The target, an RluA family pseudouridine synthase from Thiolapillus sp.: YQGCGSPGGGWRPIPRTGEKGHEERSSLAGTPGPCAAAAPAQLIADEGDYSVWFKPSGMYSQGSKWGDHCTVGRWAEQHLRPQRNAFVVHRLDRAASGLMLLAHSKKAAAALSALFRQRTVNKQYRVKVWGAFPGDNVRIEAPLDGKPAVSGVSLLNYDSGRNQSLLQVGIDTGRKHQIRRHLADKGFPVVGDRLYGRGDREQGLQLQAVYLAFDCPLSGERQEGSSPD

The starting design, a 76-residue minibinder: MIKYPRAPIKQDENGEFYLEMYAEGETEPRLIVPPSDKGLEQLLAKIATAPPEQREIFQEAFEDVVDWMLSDDKDQ

The predicted pose of the binder on its target:
Amino acid sequence: YQGCGSPGGGWRPIPRTGEKGHEERSSLAGTPGPCAAAAPAQLIADEGDYSVWFKPSGMYSQGSKWGDHCTVGRWAEQHLRPQRNAFVVHRLDRAASGLMLLAHSKKAAAALSALFRQRTVNKQYRVKVWGAFPGDNVRIEAPLDGKPAVSGVSLLNYDSGRNQSLLQVGIDTGRKHQIRRHLADKGFPVVGDRLYGRGDREQGLQLQAVYLAFDCPLSGERQEGSSPD
Amino acid sequence: MIKYPRAPIKQDENGEFYLEMYAEGETEPRLIVPPSDKGLEQLLAKIATAPPEQREIFQEAFEDVVDWMLSDDKDQ
């Protein structure tokens, strides 16, 4: 990733700085809420006032009294050098994976949060669903919880052997479980979805944030990046 | 032992979400979990007392309810 004030485009993976603290918390016998993350969070880019991470499935985006030890923010605070506080400015579902921003100052958090509130971030997801999705560019505009929600869906590939479609989905709103609900309501539930899908348990939720683009409010430069895979 | 292979999310007449947990083959839920601290405490109690083969589904329900409670309209 070439961040704010850096030349070039697109983010590149950088080596992880550490992963040690996560392992010691996974053995709480009889106490619910251990971290069930499939992997450590991976630092994609460090821009100082914010950083870009790949959130693994099973890690929360934000903390609560029920699970603040298993969040991308907590991971970043423990592993960034120099050490910085982390502020959540947007979120992914716990079971989803992919690109996520963290702010490292209150000023950056306010500026970046405003981008998401104003819907000025281009967010793209890669999603695997059951069934043969039609293949046209489809806009799903059904309201969720009485609020406007729009998901733009394109077919990337259909695997007839598994009866699964790989989709690219763009959204400008982040309603609760929006992609999962929109696709399930259309008859194409996300593979691995325990709540809205078929309840299949062989795979995790096949929903990954793969692209972010925005005008950086701190530098004034356009930023964009794609998931490494 | 009772298996809970399904944990569908529902919405009541007032628009409030809740999680229903069904024992295998049953049409009525054995456990109804509101997305609240009280509901999470019910799931903790089930995890603490459940046989090992049932703990995973209650743990998954716990994780899904926490995620639901943390979700908002800001973004995904």

The site on the target was mostly loops, rich in basic residues such as R91, R94, K176, R194 and R201. The binder laid its second helix along them, while its first helix met target W66 and its first strand rested on target L195 and Y196.

Each mutant was built on the running best and compared with it. All structures and binding changes here were computed, and none was checked by experiment.

## Mutant 1: E63->Q

Binder E63, in the second helix, formed a salt bridge with target R94. Swapping it for glutamine brought a large predicted loss, and the binder could no longer be placed reliably. Glutamine keeps roughly the shape of glutamate, so the missing charge was the likely cause.

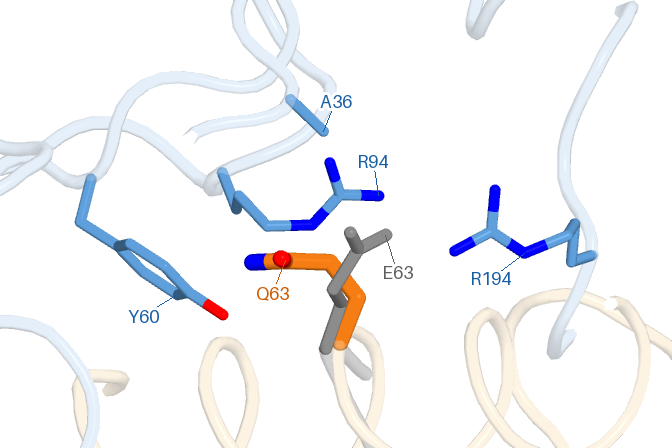
E63->Q laid onto the earlier pose, with the old side chain gray, the new one orange, and target residues including R94 and R194 blue. Each close-up shows one of several predicted models, with close polar atoms joined by dashes; the discussion ignores those that don't recur across predictions.

## Mutant 2: L40->Y

In the binder's first helix, L40 sat against target W66. With tyrosine there, computed binding went down. No trustworthy pose emerged, but a bigger, more polar side chain may have fitted poorly against the tryptophan.

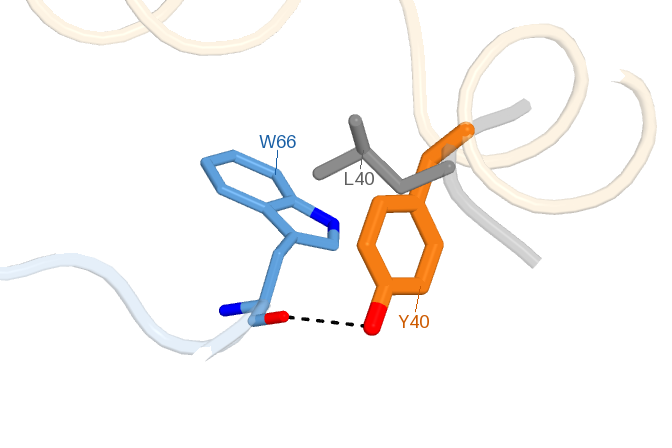
L40->Y beside target W66.

## Mutant 3: D64->E, V66->E, D75->E

Binder D64 paired with target R194 and touched L195, V66 rested on target Y60, and D75 in the tail grazed target R91 and G174. The three mutations were predicted to be tolerated, with no clear change, and were not kept.

E64 now paired with target R94 and R180, E66 hydrogen-bonded to target Y60, S64 and H69, and E75 brushed target F116. The new polar contacts may only have repaid the lost ones and the cost of shedding water.

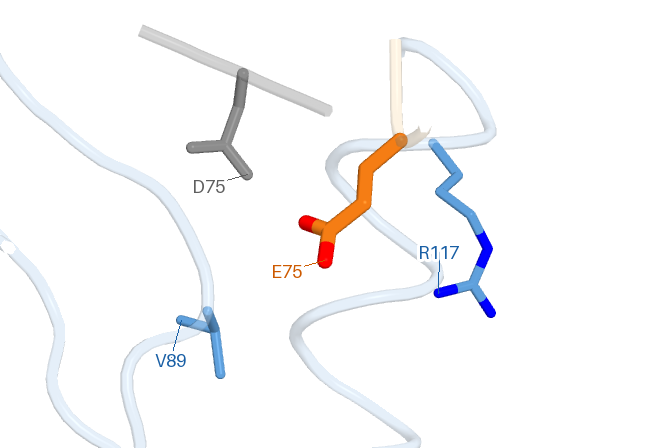
D75->E near target V89 and R117, with the old binder laid onto the new pose.

## Mutant 4: D37->R, I57->T, L70->D

Binder D37 made a salt bridge with target K65 and a hydrogen bond to W66. In the second helix, I57 skimmed target R201, and L70 lay against target Y60, Q62 and S64. Predicted affinity decreased, and the binder's position became uncertain. Arginine could have repelled target K65, and aspartate could have spoiled the leucine's packing, but the effects were not separable.

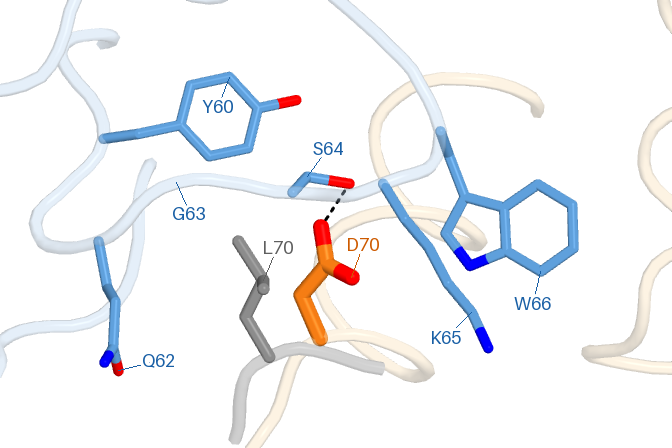
L70->D among target Y60, Q62, S64 and W66.

## Mutant 5: I9->W, Q59->W, D64->Q

On the binder's first strand, I9 nestled against target L195 and Y196. Binder Q59 had no steady partner, while D64 paired with target R194. The modelled interface deteriorated sharply, leaving no dependable pose. Crowding at position 9 and the lost charge at 64 were both plausible causes.

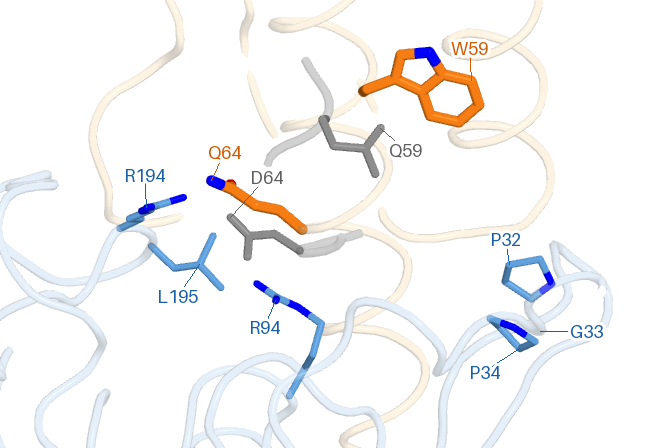
D64->Q and Q59->W with target P34, R94, R194 and L195.

## Mutant 6: A7->G

Binder A7, also on the first strand, only just reached target L195. Computed binding held level with glycine, so the starting design remained the running best. G7 kept the same glancing contact, and binder E63 added a backbone hydrogen bond to target Y60. The methyl group apparently mattered little.

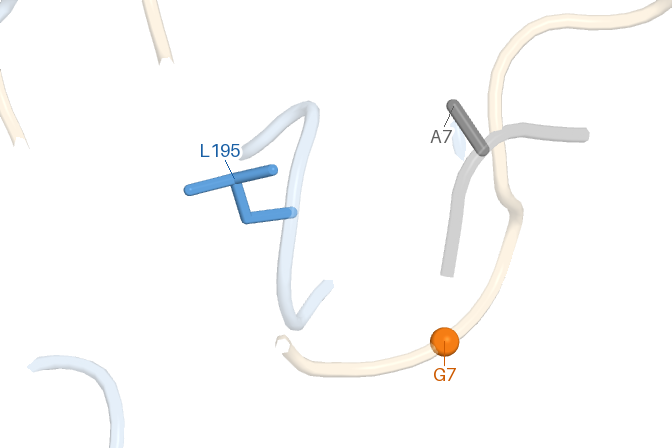
A7->G near target L195, with the old binder laid onto the new pose.

## Mutant 7: K74->E

K74, in the binder's tail, made only faint contact with target G174. Reversing its charge gave a predicted gain, and this mutant became the running best.

E74 formed a salt bridge with target K123, settled against F116 and G174, and made a backbone-to-backbone hydrogen bond with G174. Farther off, binder R6 gained a hydrogen bond to the backbone of target R194, and binder P8 met target Y196. An acid probably anchored the tail where lysine had faced a like charge.

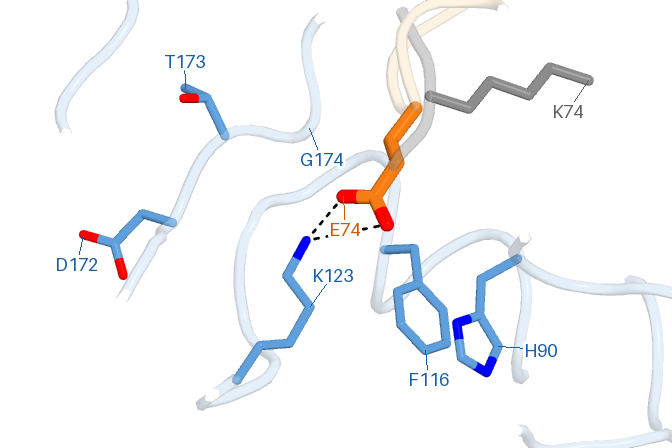
K74->E with target F116, K123 and G174.

## Mutant 8: R6->W, S71->D, D72->T

Binder R6 bonded to the backbone of target R194, S71 hydrogen-bonded to target K176 and H177, and D72 grazed target R91 and G174. Together, the mutations were predicted to be damaging.

The binder shifted, with W6 and T72 making only light contact. D71 kept its hydrogen bonds but sat close to target D93, another acid. Binder D67 gained a salt bridge to target R94, while binder E56 and E63 lost theirs. Repulsion at position 71 may have contributed.

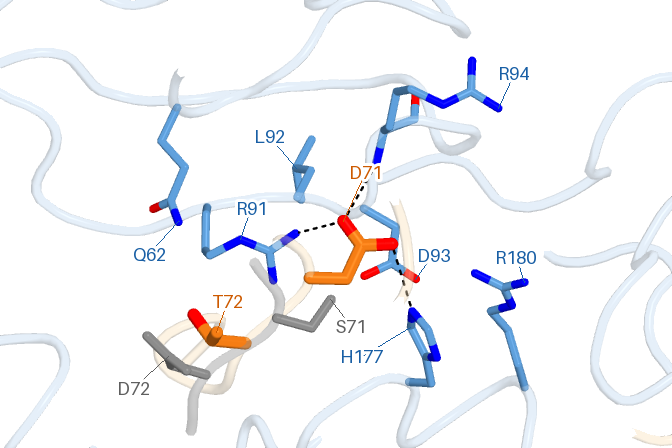
S71->D and D72->T near target R91, D93, R94 and H177.

## Mutant 9: E60->K, D73->E, E74->K

All three binder acids made salt bridges: E60 with target R201, D73 with target K147 and R175, and E74 with target K123. Predicted affinity fell steeply, and no convincing pose remained. The mutant undid the favorable change at 74 and put another lysine where target arginines lay, so repulsion was a likely factor.

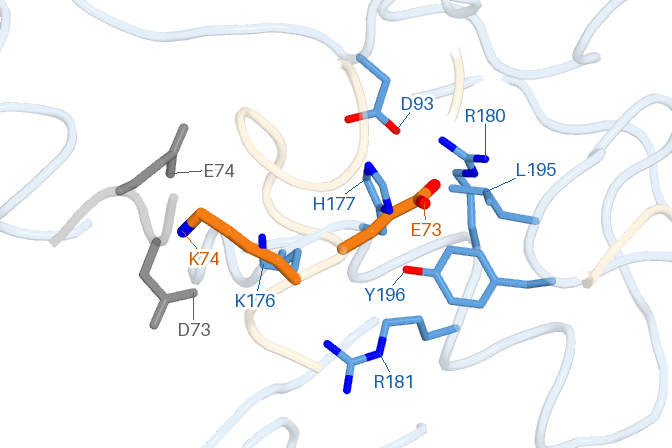
E74->K and D73->E laid onto the earlier pose, with target residues including K176, H177 and R180.

## Mutant 10: D67->R, D73->M, E74->D

Binder D67 paired with target R91 and hydrogen-bonded to H177 and the backbone of R94, while binder D73 and E74 held the tail's salt bridges. A large predicted loss followed, with the binder's placement unresolved. Arginine probably suited the basic surroundings of position 67 poorly, and methionine could not replace an ion pair, though neither was tested alone.

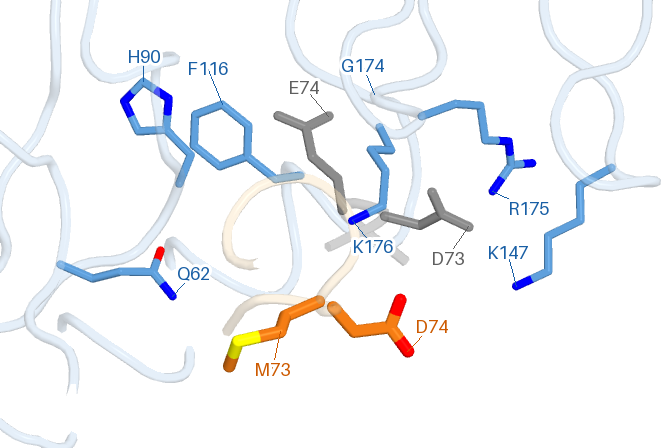
E74->D and D73->M laid onto the earlier pose, near target F116, K147 and R175.

## Mutant 11: L40->W

Binder L40, still against target W66, was changed to tryptophan. Computed binding dropped a long way.

W40 kept that contact, and binder F17 reached target L195 and Y196, but binder R6 lost its hydrogen bond and P8 its packing. Since tyrosine also did worse than leucine, a bulky aromatic here may disturb how the binder sits.

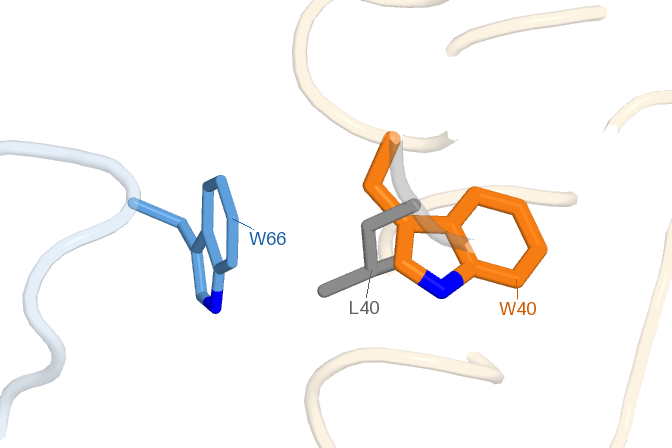
L40->W next to target W66.

## Mutant 12: E60->D, W68->Q, S71->D

Binder E60 paired with target R201. W68 lay against target K176 and H177 and hydrogen-bonded to Y196, and binder S71 also bonded to K176 and H177. The modelled interface deteriorated badly.

In a shifted pose, D60 paired with target R194 and R201, but Q68 kept only a backbone hydrogen bond to target K176, and D71 scarcely reached target R91. Losing the tryptophan's broad surface and the serine's bonds probably outweighed the added ion pair.

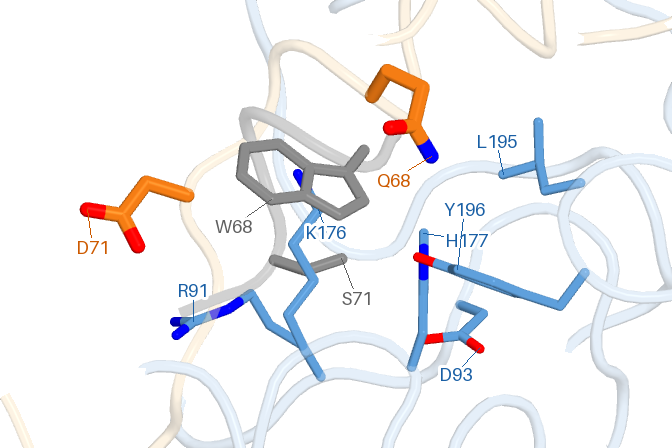
W68->Q and S71->D with target R91, K176, H177 and Y196.

## Mutant 13: D37->L

Binder D37 tied the first helix to target K65 and W66. On its own, leucine decreased predicted affinity.

L37 only brushed target W66. Binder V66, M69 and L70 gathered against that ring, while binder R6 and P8 lost contacts. The extra packing apparently could not replace the aspartate's salt bridge and hydrogen bond.

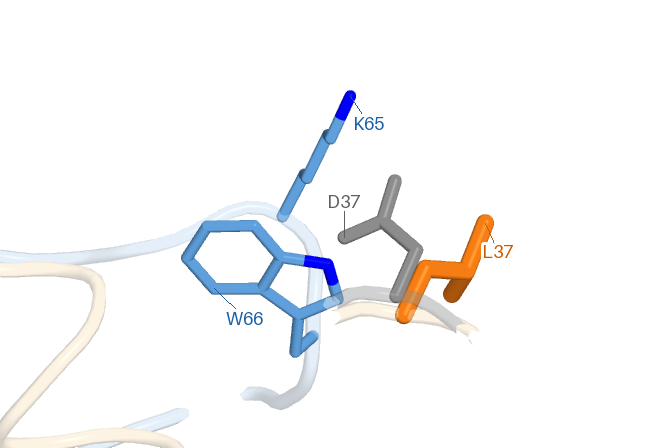
D37->L beside target K65 and W66.

## Mutant 14: F17->K, D64->S, D67->T

F17, on the binder's second strand, lightly touched target D145 and R181, while binder D64 and D67 paired with target R194 and R91, respectively. This combination was predicted to be very damaging and gave no reliable pose. Removing two acids from the main helix was a plausible cause, although the lysine may have shared the blame.

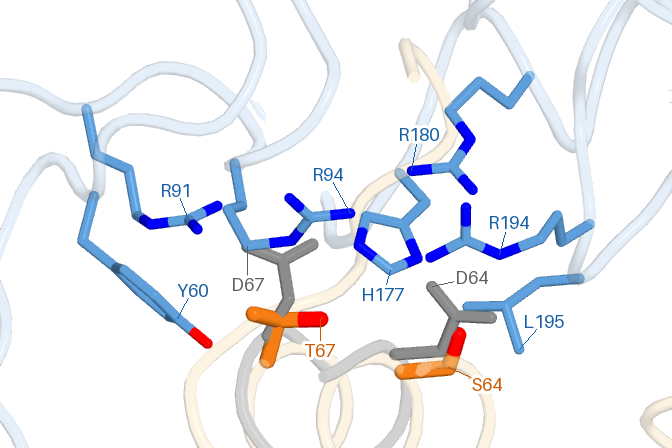
D67->T and D64->S laid onto the earlier pose, with target R91, R94, H177 and R194.

## Mutant 15: Y4->G, P5->D, E60->D

Near the binder's N-terminus, Y4 and P5 had no lasting target contact. Binder E60 leaned on target R194 and paired with R201. Computed binding went up, and all three mutations entered the running best.

D60 formed salt bridges with both arginines. G4 grazed target G199 and R201, and D5 grazed target R198 and G199. Either the new ion pair or the extra negative charge near this basic loop could have helped.

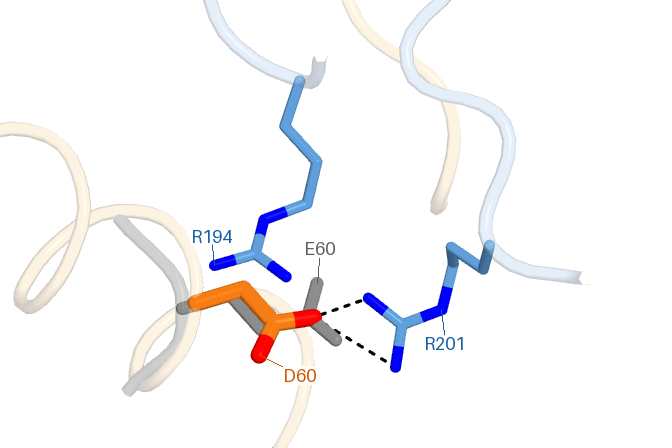
E60->D with target R194 and R201.

## Mutant 16: G4->Y, P8->S, D60->E

Two reversions came with a new mutation on the first strand. Binder G4 had skimmed target G199 and R201, P8 had rested on target Y196, and D60 had paired with target R194 and R201. The modelled interface improved, making this the running best.

E60 held both salt bridges, so they did not require aspartate. Y4 had no steady contact, and S8 only brushed target R194 and L195. Binder F17 settled against target D145 and R181, and binder I57 against target R201, while binder R6 and E56 lost polar contacts. Replacing proline may have let the strands reseat, but the contacts gave no clear explanation.

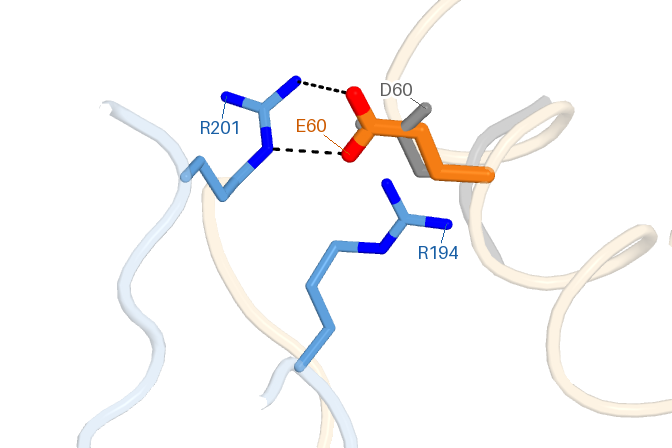
D60->E with target R194 and R201.

## Mutant 17: V66->E

Binder V66 lay against target Y60 and W66. Predicted affinity was essentially unchanged with glutamate, and valine stayed.

As in mutant 3, E66 hydrogen-bonded to target Y60, S64 and H69, though here binder D67 lost its bond to target H177. Trading nonpolar packing for hydrogen bonds seemed to be an even exchange.

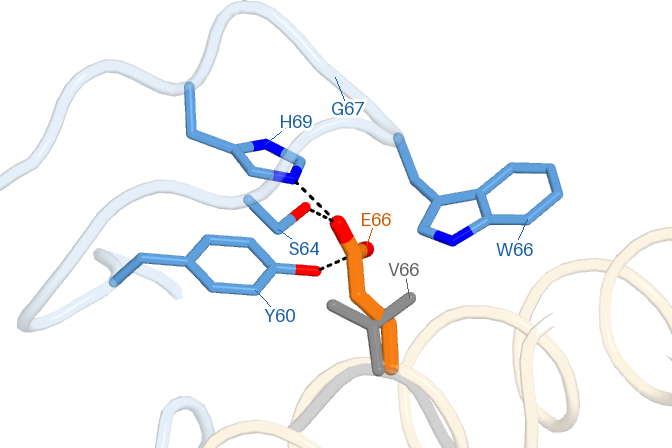
V66->E among target Y60, S64, W66 and H69.

## The overall best

Mutant 16 ranked highest, with a confidently modelled interface and a large predicted gain over the start. It differed from the starting design by P5->D, P8->S and K74->E.

Its sequence: MIKYDRASIKQDENGEFYLEMYAEGETEPRLIVPPSDKGLEQLLAKIATAPPEQREIFQEAFEDVVDWMLSDDEDQ

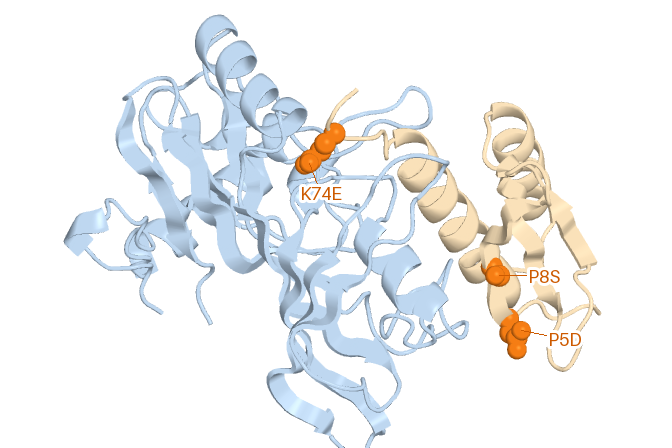
The whole final complex, with the target pale blue, the binder pale orange, and side chains that differ from the start as orange spheres.

## What this target wants

The predictions favored acids placed against the target's basic residues. On the binder's second helix, E60, E63, D64 and D67 engaged target R201, R194, R94 and R91. In the tail, D73, E74 and D75 reached target K147, R175, K123 and R119, and on the first helix D37 met target K65. Single mutations supported the acids at 37, 63 and 74, while the case for the others rested on contacts and combined mutants.

The favored designs also kept well-fitted nonpolar side chains: binder L40, L44 and F62 around target W66, I9 on target L195 and Y196, W68 on target K176 and H177, and L70 on target Y60. Binder position 66 accepted valine or glutamate, and position 7 alanine or glycine.

The predictions argued against large aromatics at binder position 40, and against neutralizing or reversing the paired acids. Negative charge was not favored everywhere, however. Both combinations with aspartate at binder position 71, near target D93, brought predicted losses, leaving a small, neutral hydrogen-bonding serine as the safer choice there.